# Fitting a nanobody to a Rickettsia MerR-type protein

How can a binder cover exposed hydrocarbon when charged and polar groups lie all around it? This site, on an HTH MerR-type domain-containing protein from Rickettsia, mixes leucine, isoleucine and alanine with arginine, lysine, glutamate and histidine. Burying the greasy groups is favorable, but polar groups stripped of water need new partners.

Target sequence: MTNNKLTNKYYSASEVIKHLNIALHQLRYLETKNPDLSNYKINNRKYYTANDIDLLQKSLNKDITSLSTARIDILLTNFHNLSLQIKNILAAFSMTRV

Starting nanobody: QVQLVESGGGLVQAGGSLRLSCAASESTIRNYEVGWFRQAPGPEREFVATISPTGGSTYYRNSVKGRFTISRDNAKNTVYLQMNNMKPEDTAVYYCAAVDVDDYTGNDDYDYWGQGTQVTVSS

A model of the two together, with the target as the first chain:
Amino acid sequence: MTNNKLTNKYYSASEVIKHLNIALHQLRYLETKNPDLSNYKINNRKYYTANDIDLLQKSLNKDITSLSTARIDILLTNFHNLSLQIKNILAAFSMTRV
Amino acid sequence: QVQLVESGGGLVQAGGSLRLSCAASESTIRNYEVGWFRQAPGPEREFVATISPTGGSTYYRNSVKGRFTISRDNAKNTVYLQMNNMKPEDTAVYYCAAVDVDDYTGNDDYDYWGQGTQVTVSS
């Protein structure tokens, strides 16, 4: 039995903002940009599918590249640099015997 | 039920600094997004800054970027707004507001509001 299956699970807004590393205010903004979201609610609280999260992640990446603010540019640069550093470290480690 | 109390307001000269605090009671705010809003003379309250429950994400109105910093200390149940290089147009009553991210309905309303603290920047 696998413990990491992501089939048919609904995620709370709390789980989504943690996953995307954004504020709730940003989540609301991204929702206005994405009409294809499921808009699923239970007891008037919003929930998200894995597909919704994927759409929001893609929209976040677009908005970061299309928005022209110094703060967003700094966050993007730091995130990209960290990701590249991790990739480079892993690639260097797998190619060399240290 | 969350109760919010702002403090740290006052009179400051242009170019000066002031630090606002938003102390929460009755309930922890560790699962809340907290924002600062302000109302100058006039009908509309304007957004200033927000911070995610963990503090990992912040968002600022453009006119305060680089001058204001929002932060939180969940162990003290308190959110802060550090205001540097203040300008006369920052004069307003400042309010903190909170929304439980688990109760998010898809609108941008905050459920709990403080009473406000006056900030006045003299030229």

All structures here, and all verdicts on whether binding rises, falls or holds, come from computation rather than measurement. Numbering runs sequentially along each chain, not by an antibody scheme. Every substitution is in the binder, and each variant is built on and compared with the incumbent, the best design so far.

## 1. D108Q

The starting nanobody cannot be placed reliably on the target, so D108 in CDR3 has no known partners. Is predicted binding diminished in the D108Q variant?

No, it is about the same, and the incumbent stays. Q108 does form a hydrogen bond to the target's H25 and lies against R28, but these contacts bring no clear advantage.

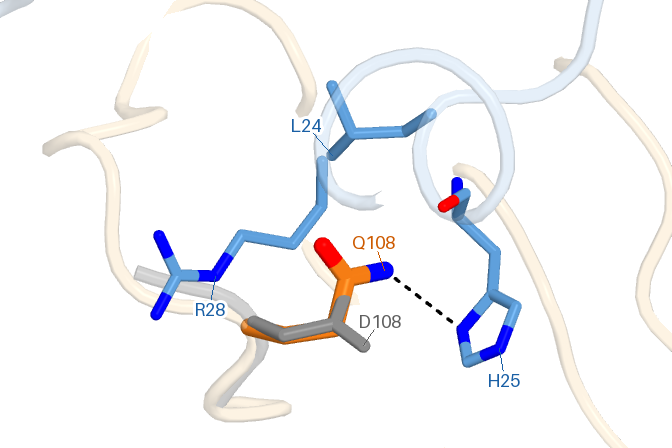
Overlay of D108Q near L24, H25 and R28, with the old side chain gray, the new one orange and target residues blue. Here and below, any dashes link polar atoms that lie close in one sampled model; the text goes by what most predictions agree on, which may be fewer bonds.

## 2. S57I, Y59Q and Y104M

Consider S57I and Y59Q in CDR2 with Y104M in CDR3, all at positions without established contacts. Are they worth making?

Probably not; binding is predicted to fall. The variant also lacks a dependable placement. It gives up aromatic rings at 59 and 104, but no single substitution can be blamed.

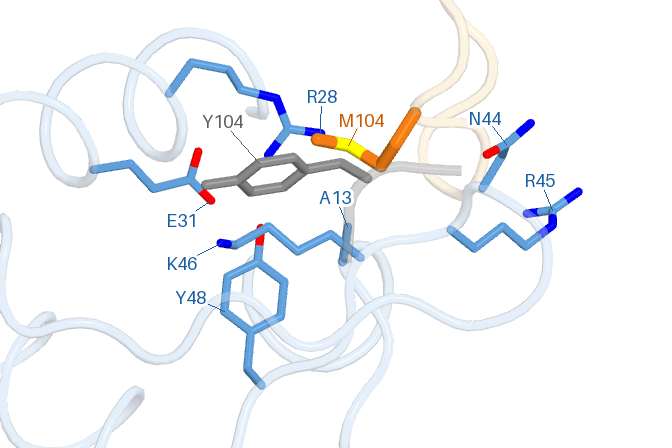
Y104M with target residues including A13, R28, E31 and K46.

## 3. S52M

S52 in CDR2 has no assignable partner yet. Does the S52M variant gain or lose predicted affinity?

It loses affinity in the prediction. A long, nonpolar methionine may fit poorly in place of a small serine, though with neither complex well defined, the cause stays open.

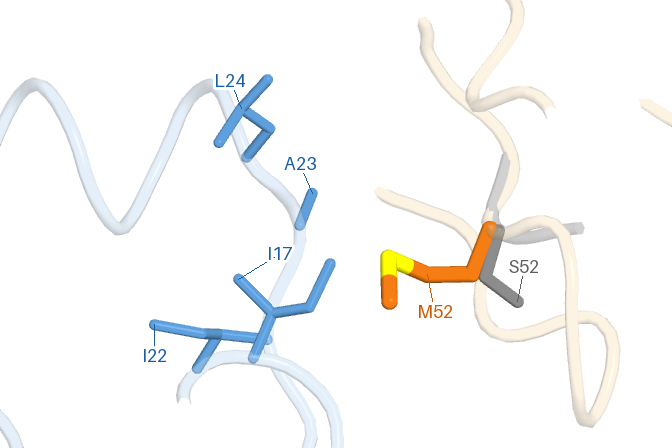
Overlay of S52M near the target's I17, I22, A23 and L24.

## 4. T105L

What T105 in CDR3 touches is likewise uncertain. In modelled binding, is T105L an improvement or a regression?

A regression. The leucine adds hydrocarbon without settling the binder onto the target, and there are no trustworthy contacts to explain the decline.

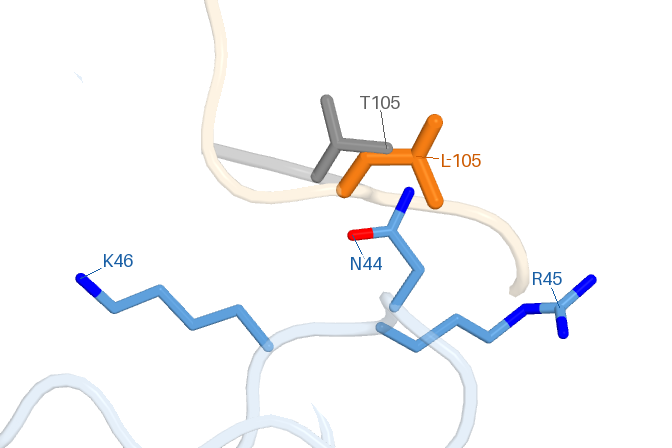
T105L beside the target's N44, R45 and K46.

## 5. D108V

The incumbent still carries D108 in CDR3, with no defined contacts. Does D108V make a better or a worse predicted binder?

A better one, and it becomes the incumbent. The complex is now well defined, with V108 resting against the target's L24 and H25. Glutamine also removes the negative charge, without a gain, so the benefit probably comes from fitting a compact, nonpolar side chain against this helix.

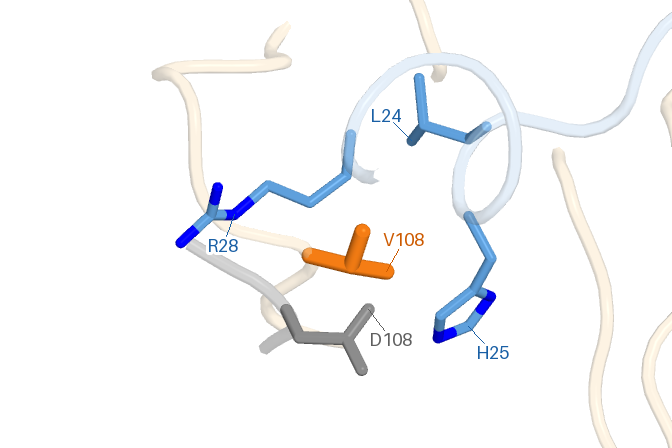
Overlay of D108V near the target's L24, H25 and R28.

## 6. Y104E

Y104 in CDR3 nestles among the target's A13, L24, L27, R28, E31 and K46. It hydrogen-bonds to E31, and its backbone pairs with that of K46. Assuming Y104E is introduced, is binding predicted to drop?

Yes, steeply, and the binder loses its defined position. Glutamate probably cannot fill the space of the ring, and it would bring a negative charge toward E31.

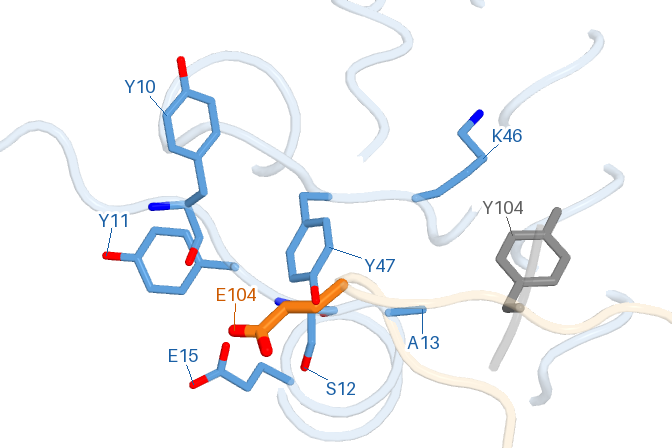
Overlay of Y104E with target residues including Y11, A13, E15 and K46.

## 7. V101I, Y104V and Y110I

In CDR3, V101 lies against the target's S14, I17 and L24, Y104 fills its pocket beside E31, and Y110 touches H25. Is predicted binding diminished by V101I, Y104V and Y110I together?

Yes, greatly, and no credible complex remains. Every replacement is hydrophobic, so greasiness alone appears insufficient. Valine cannot reproduce the tyrosine's bond to E31, but the individual effects cannot be separated.

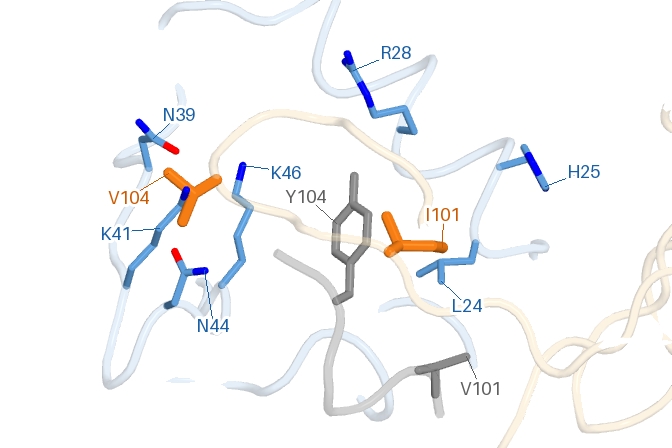
Overlay of Y104V and V101I with target residues including L24, R28 and K46.

## 8. Y110A

Y110 in CDR3 meets the target only at H25. Is trimming it with Y110A worthwhile?

Probably not; a large fall in binding is predicted, and the docking becomes uncertain. That is a heavy price for a modest contact, suggesting that the ring may also support the shape of CDR3.

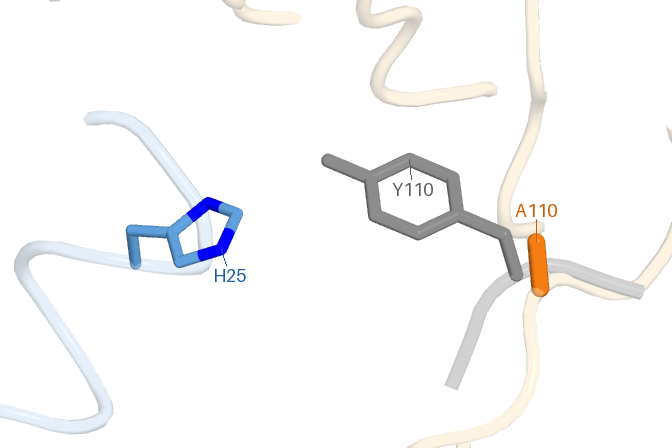
Overlay of Y110A near the target's H25.

## 9. G106N

G106 in CDR3 uses its backbone to hydrogen-bond with the target's R28. Does the G106N variant gain or lose predicted affinity?

It is expected to lose a great deal, and it has no reliable placement. Glycine permits tight approaches and unusual backbone angles, so an added side chain plausibly crowds or distorts the loop.

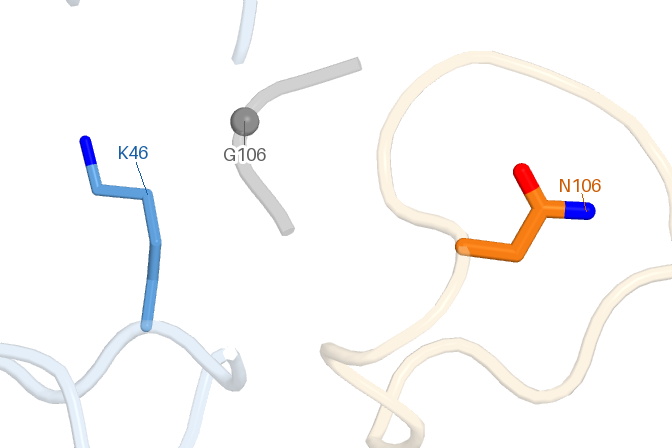
Overlay of G106N near the target's K46.

## 10. E33Y

E33 in CDR1 sits against the target's A23 and L24, hydrogen-bonding to the L24 backbone and to H25. Is E33Y a modelled improvement or a regression?

A severe regression, leaving the complex unresolved. Backbone NH groups at the start of a helix are natural partners for a carboxylate, and a bulky tyrosine probably cannot take over that role.

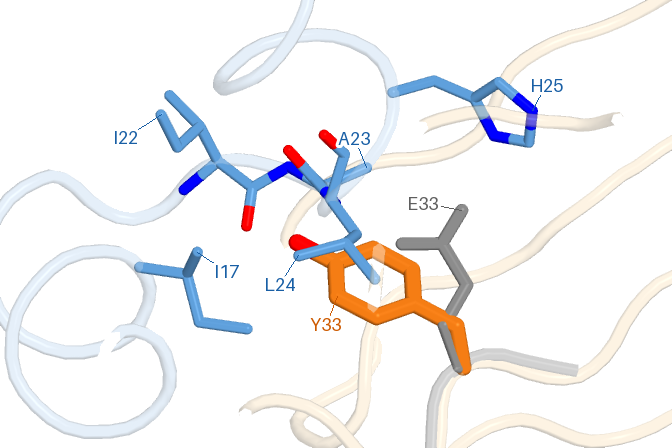
Overlay of E33Y near the target's I17, I22, A23, L24 and H25.

## 11. Y110K

Y110K puts a flexible, positive side chain where the CDR3 tyrosine meets the target's H25. Does this make a better or a worse predicted binder?

A much worse one, without a settled position on the target. Since both alanine and lysine fare badly, loss of the ring is a likelier explanation than the new charge alone.

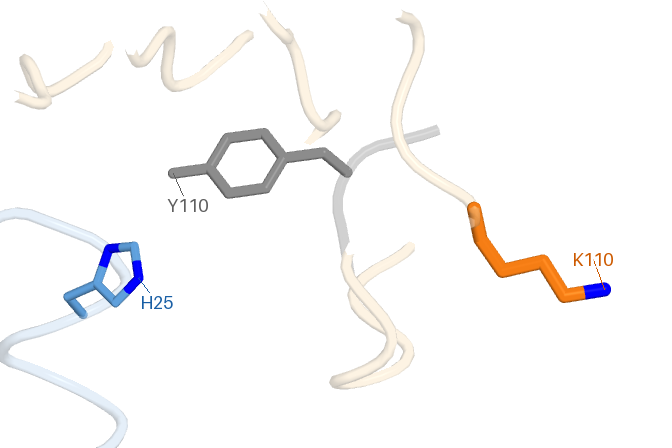
Overlay of Y110K near the target's H25.

## 12. T50P

T50 in CDR2 only grazes the target's H25. If T50P is introduced, is binding predicted to drop?

No, it is predicted to rise, and the variant takes over as incumbent. The binder shifts, and P50 sits against both A23 and H25. Its compact, nonpolar ring may suit this spot better than threonine, although the repositioning could also contribute.

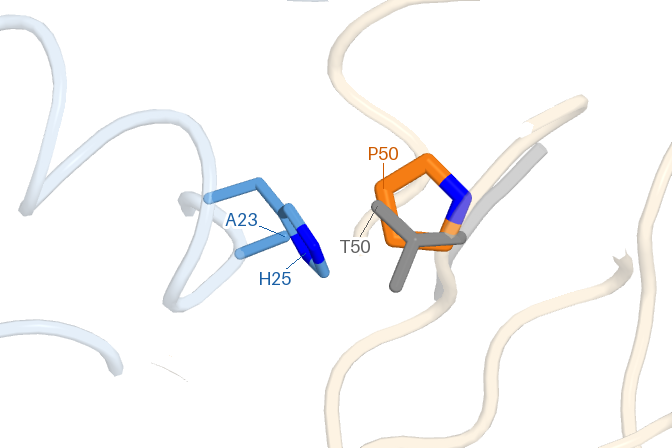
Overlay of T50P near the target's A23 and H25.

## 13. V101N

V101 in CDR3 covers the target's S14, I17 and L24. Is predicted binding diminished in the V101N variant?

Yes, sharply. The binder moves, and N101 keeps only I17. Elsewhere, S57 gains a hydrogen bond to the target's N21 backbone, Y59 gains one to H25, and Y104 touches R28. These apparently cannot make up for placing a polar amide on a largely hydrophobic patch.

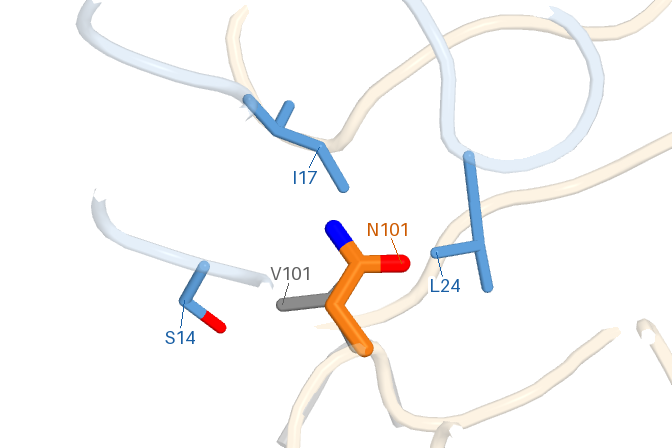
V101N with the target's S14, I17 and L24.

## 14. P53N

P53 in CDR2 just brushes the target's I17. Is P53N worth trying?

Probably not; binding is predicted to fall a long way. N53 brushes I17 too, but the binder's E33 and P50 lose their packing with A23, and framework residue F47 loses H25. The proline's stiffness may be what holds those other residues in place.

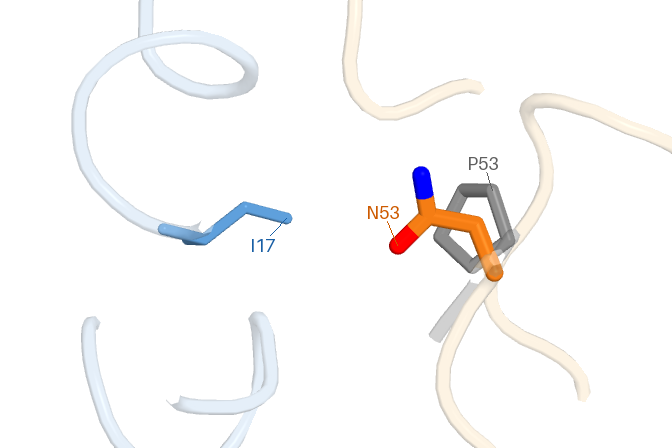
P53N beside the target's I17.

## 15. T54S, T58N and T105N

In CDR2, T54 skims the target's N21 and T58 skims Q26. In CDR3, T105 touches N44 and makes a backbone hydrogen bond to K41. Does combining T54S, T58N and T105N gain or lose predicted affinity?

It gains affinity in the prediction, and all three carry forward. S54 and N105 keep their predecessors' contacts, N58 meets Q26 more fully, and the binder's Y104 picks up R28. Closer packing may help, but no one substitution can claim the credit.

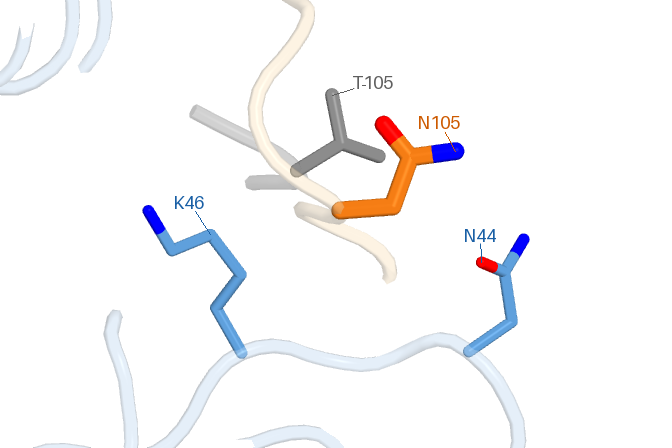
T105N beside the target's N44 and K46.

## 16. D102R

D102 in CDR3 hydrogen-bonds through its backbone to the target's R45. For computed binding, is the charge reversal D102R an improvement or a regression?

An improvement, making this the incumbent. R102 keeps the same backbone bond and shows no new partner, so the contacts do not explain the gain.

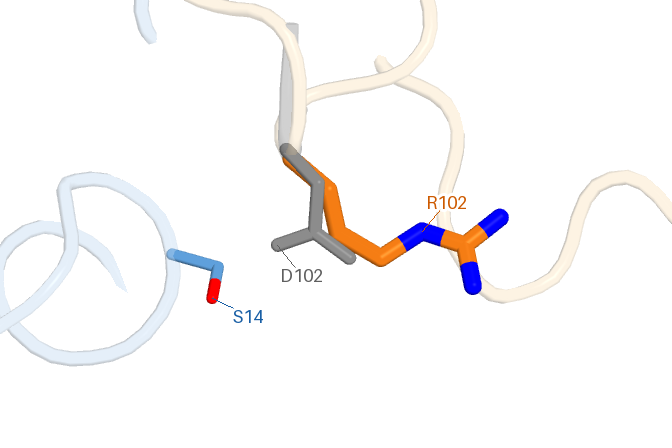
D102R near the target's S14.

## 17. Y104Q

Y104 in CDR3 now lies among the target's A13, L24, L27, E31 and K46, keeping its bonds to E31 and the K46 backbone. Does Y104Q yield a better or a worse predicted binder?

A far worse one, whose placement is no longer dependable. Glutamine is neutral and can donate hydrogen bonds, yet it suffers as glutamate does. The pocket therefore seems to need tyrosine's bulk and reach.

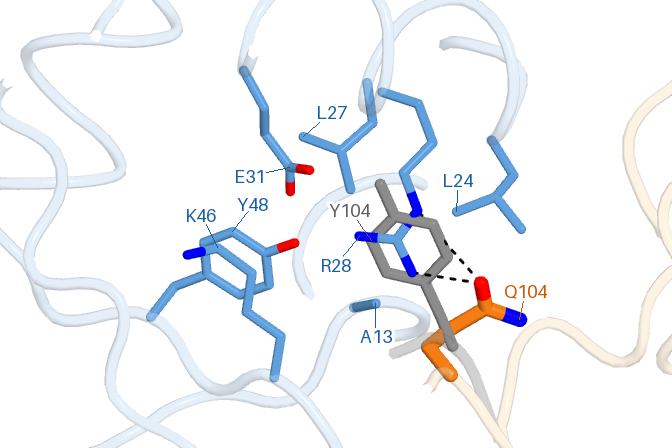
Y104Q with target residues including A13, L24, L27, E31 and K46.

## 18. E33L

E33 in CDR1 touches the target's A23 and L24 and hydrogen-bonds to the backbone of L24 and H25. Supposing E33L is introduced, is binding predicted to drop?

Yes, heavily, and the complex loses definition. Leucine is close to glutamate in size but its side chain cannot accept hydrogen bonds. Taken with E33Y, this points to the carboxylate as the feature that matters.

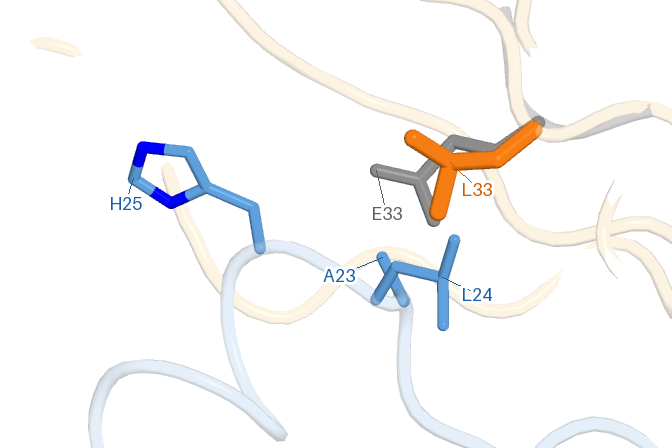
Overlay of E33L near the target's A23, L24 and H25.

## The resulting design

The best design is variant 16, carrying T50P, T54S, T58N, D102R, T105N and D108V. It is predicted to bind far better than the start, through a confidently modelled interface.

Final nanobody: QVQLVESGGGLVQAGGSLRLSCAASESTIRNYEVGWFRQAPGPEREFVAPISPSGGSNYYRNSVKGRFTISRDNAKNTVYLQMNNMKPEDTAVYYCAAVDVRDYNGNVDYDYWGQGTQVTVSS

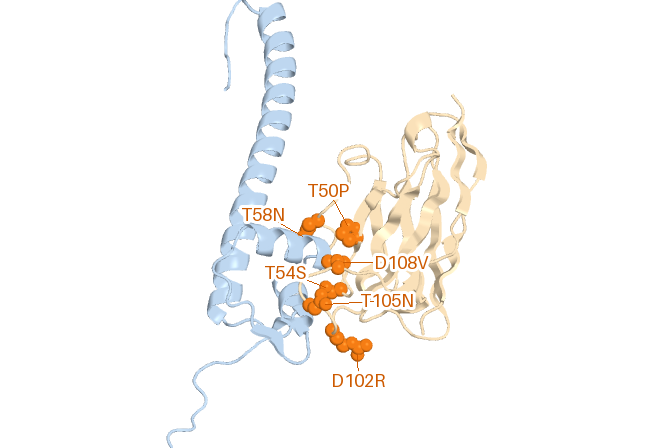
The final complex, with the target pale blue, the binder pale orange and side chains that differ from the start as orange spheres.

## What does this target want from a binder?

The predictions favor hydrophobic cover around the target's L24, with well-placed polar anchors. Binder Y104 supplies a ring for the pocket lined by A13, L24 and L27 and a hydroxyl for E31. E33 supplies a carboxylate for the backbone of L24 and H25. Compact nonpolar side chains suit position 101 against I17 and L24, position 108 against L24 and R28, and position 50 against A23 and H25.

Around that core, binder F47 and Y59 flank the target's H25, S52 meets A23, N58 now bonds to the N21 backbone, and D103 forms a salt bridge with R45, though these roles are not isolated by the variants. The backbones of R102, N105 and G106 bond to the target's R45, K41 and R28, respectively.

The predictions also favor keeping P53, G106 and Y110, possibly for loop shape; Y110 is not among the final contacts. They argue against a polar amide at 101, glutamate or glutamine at 104, and trading the carboxylate at 33 for hydrophobic bulk.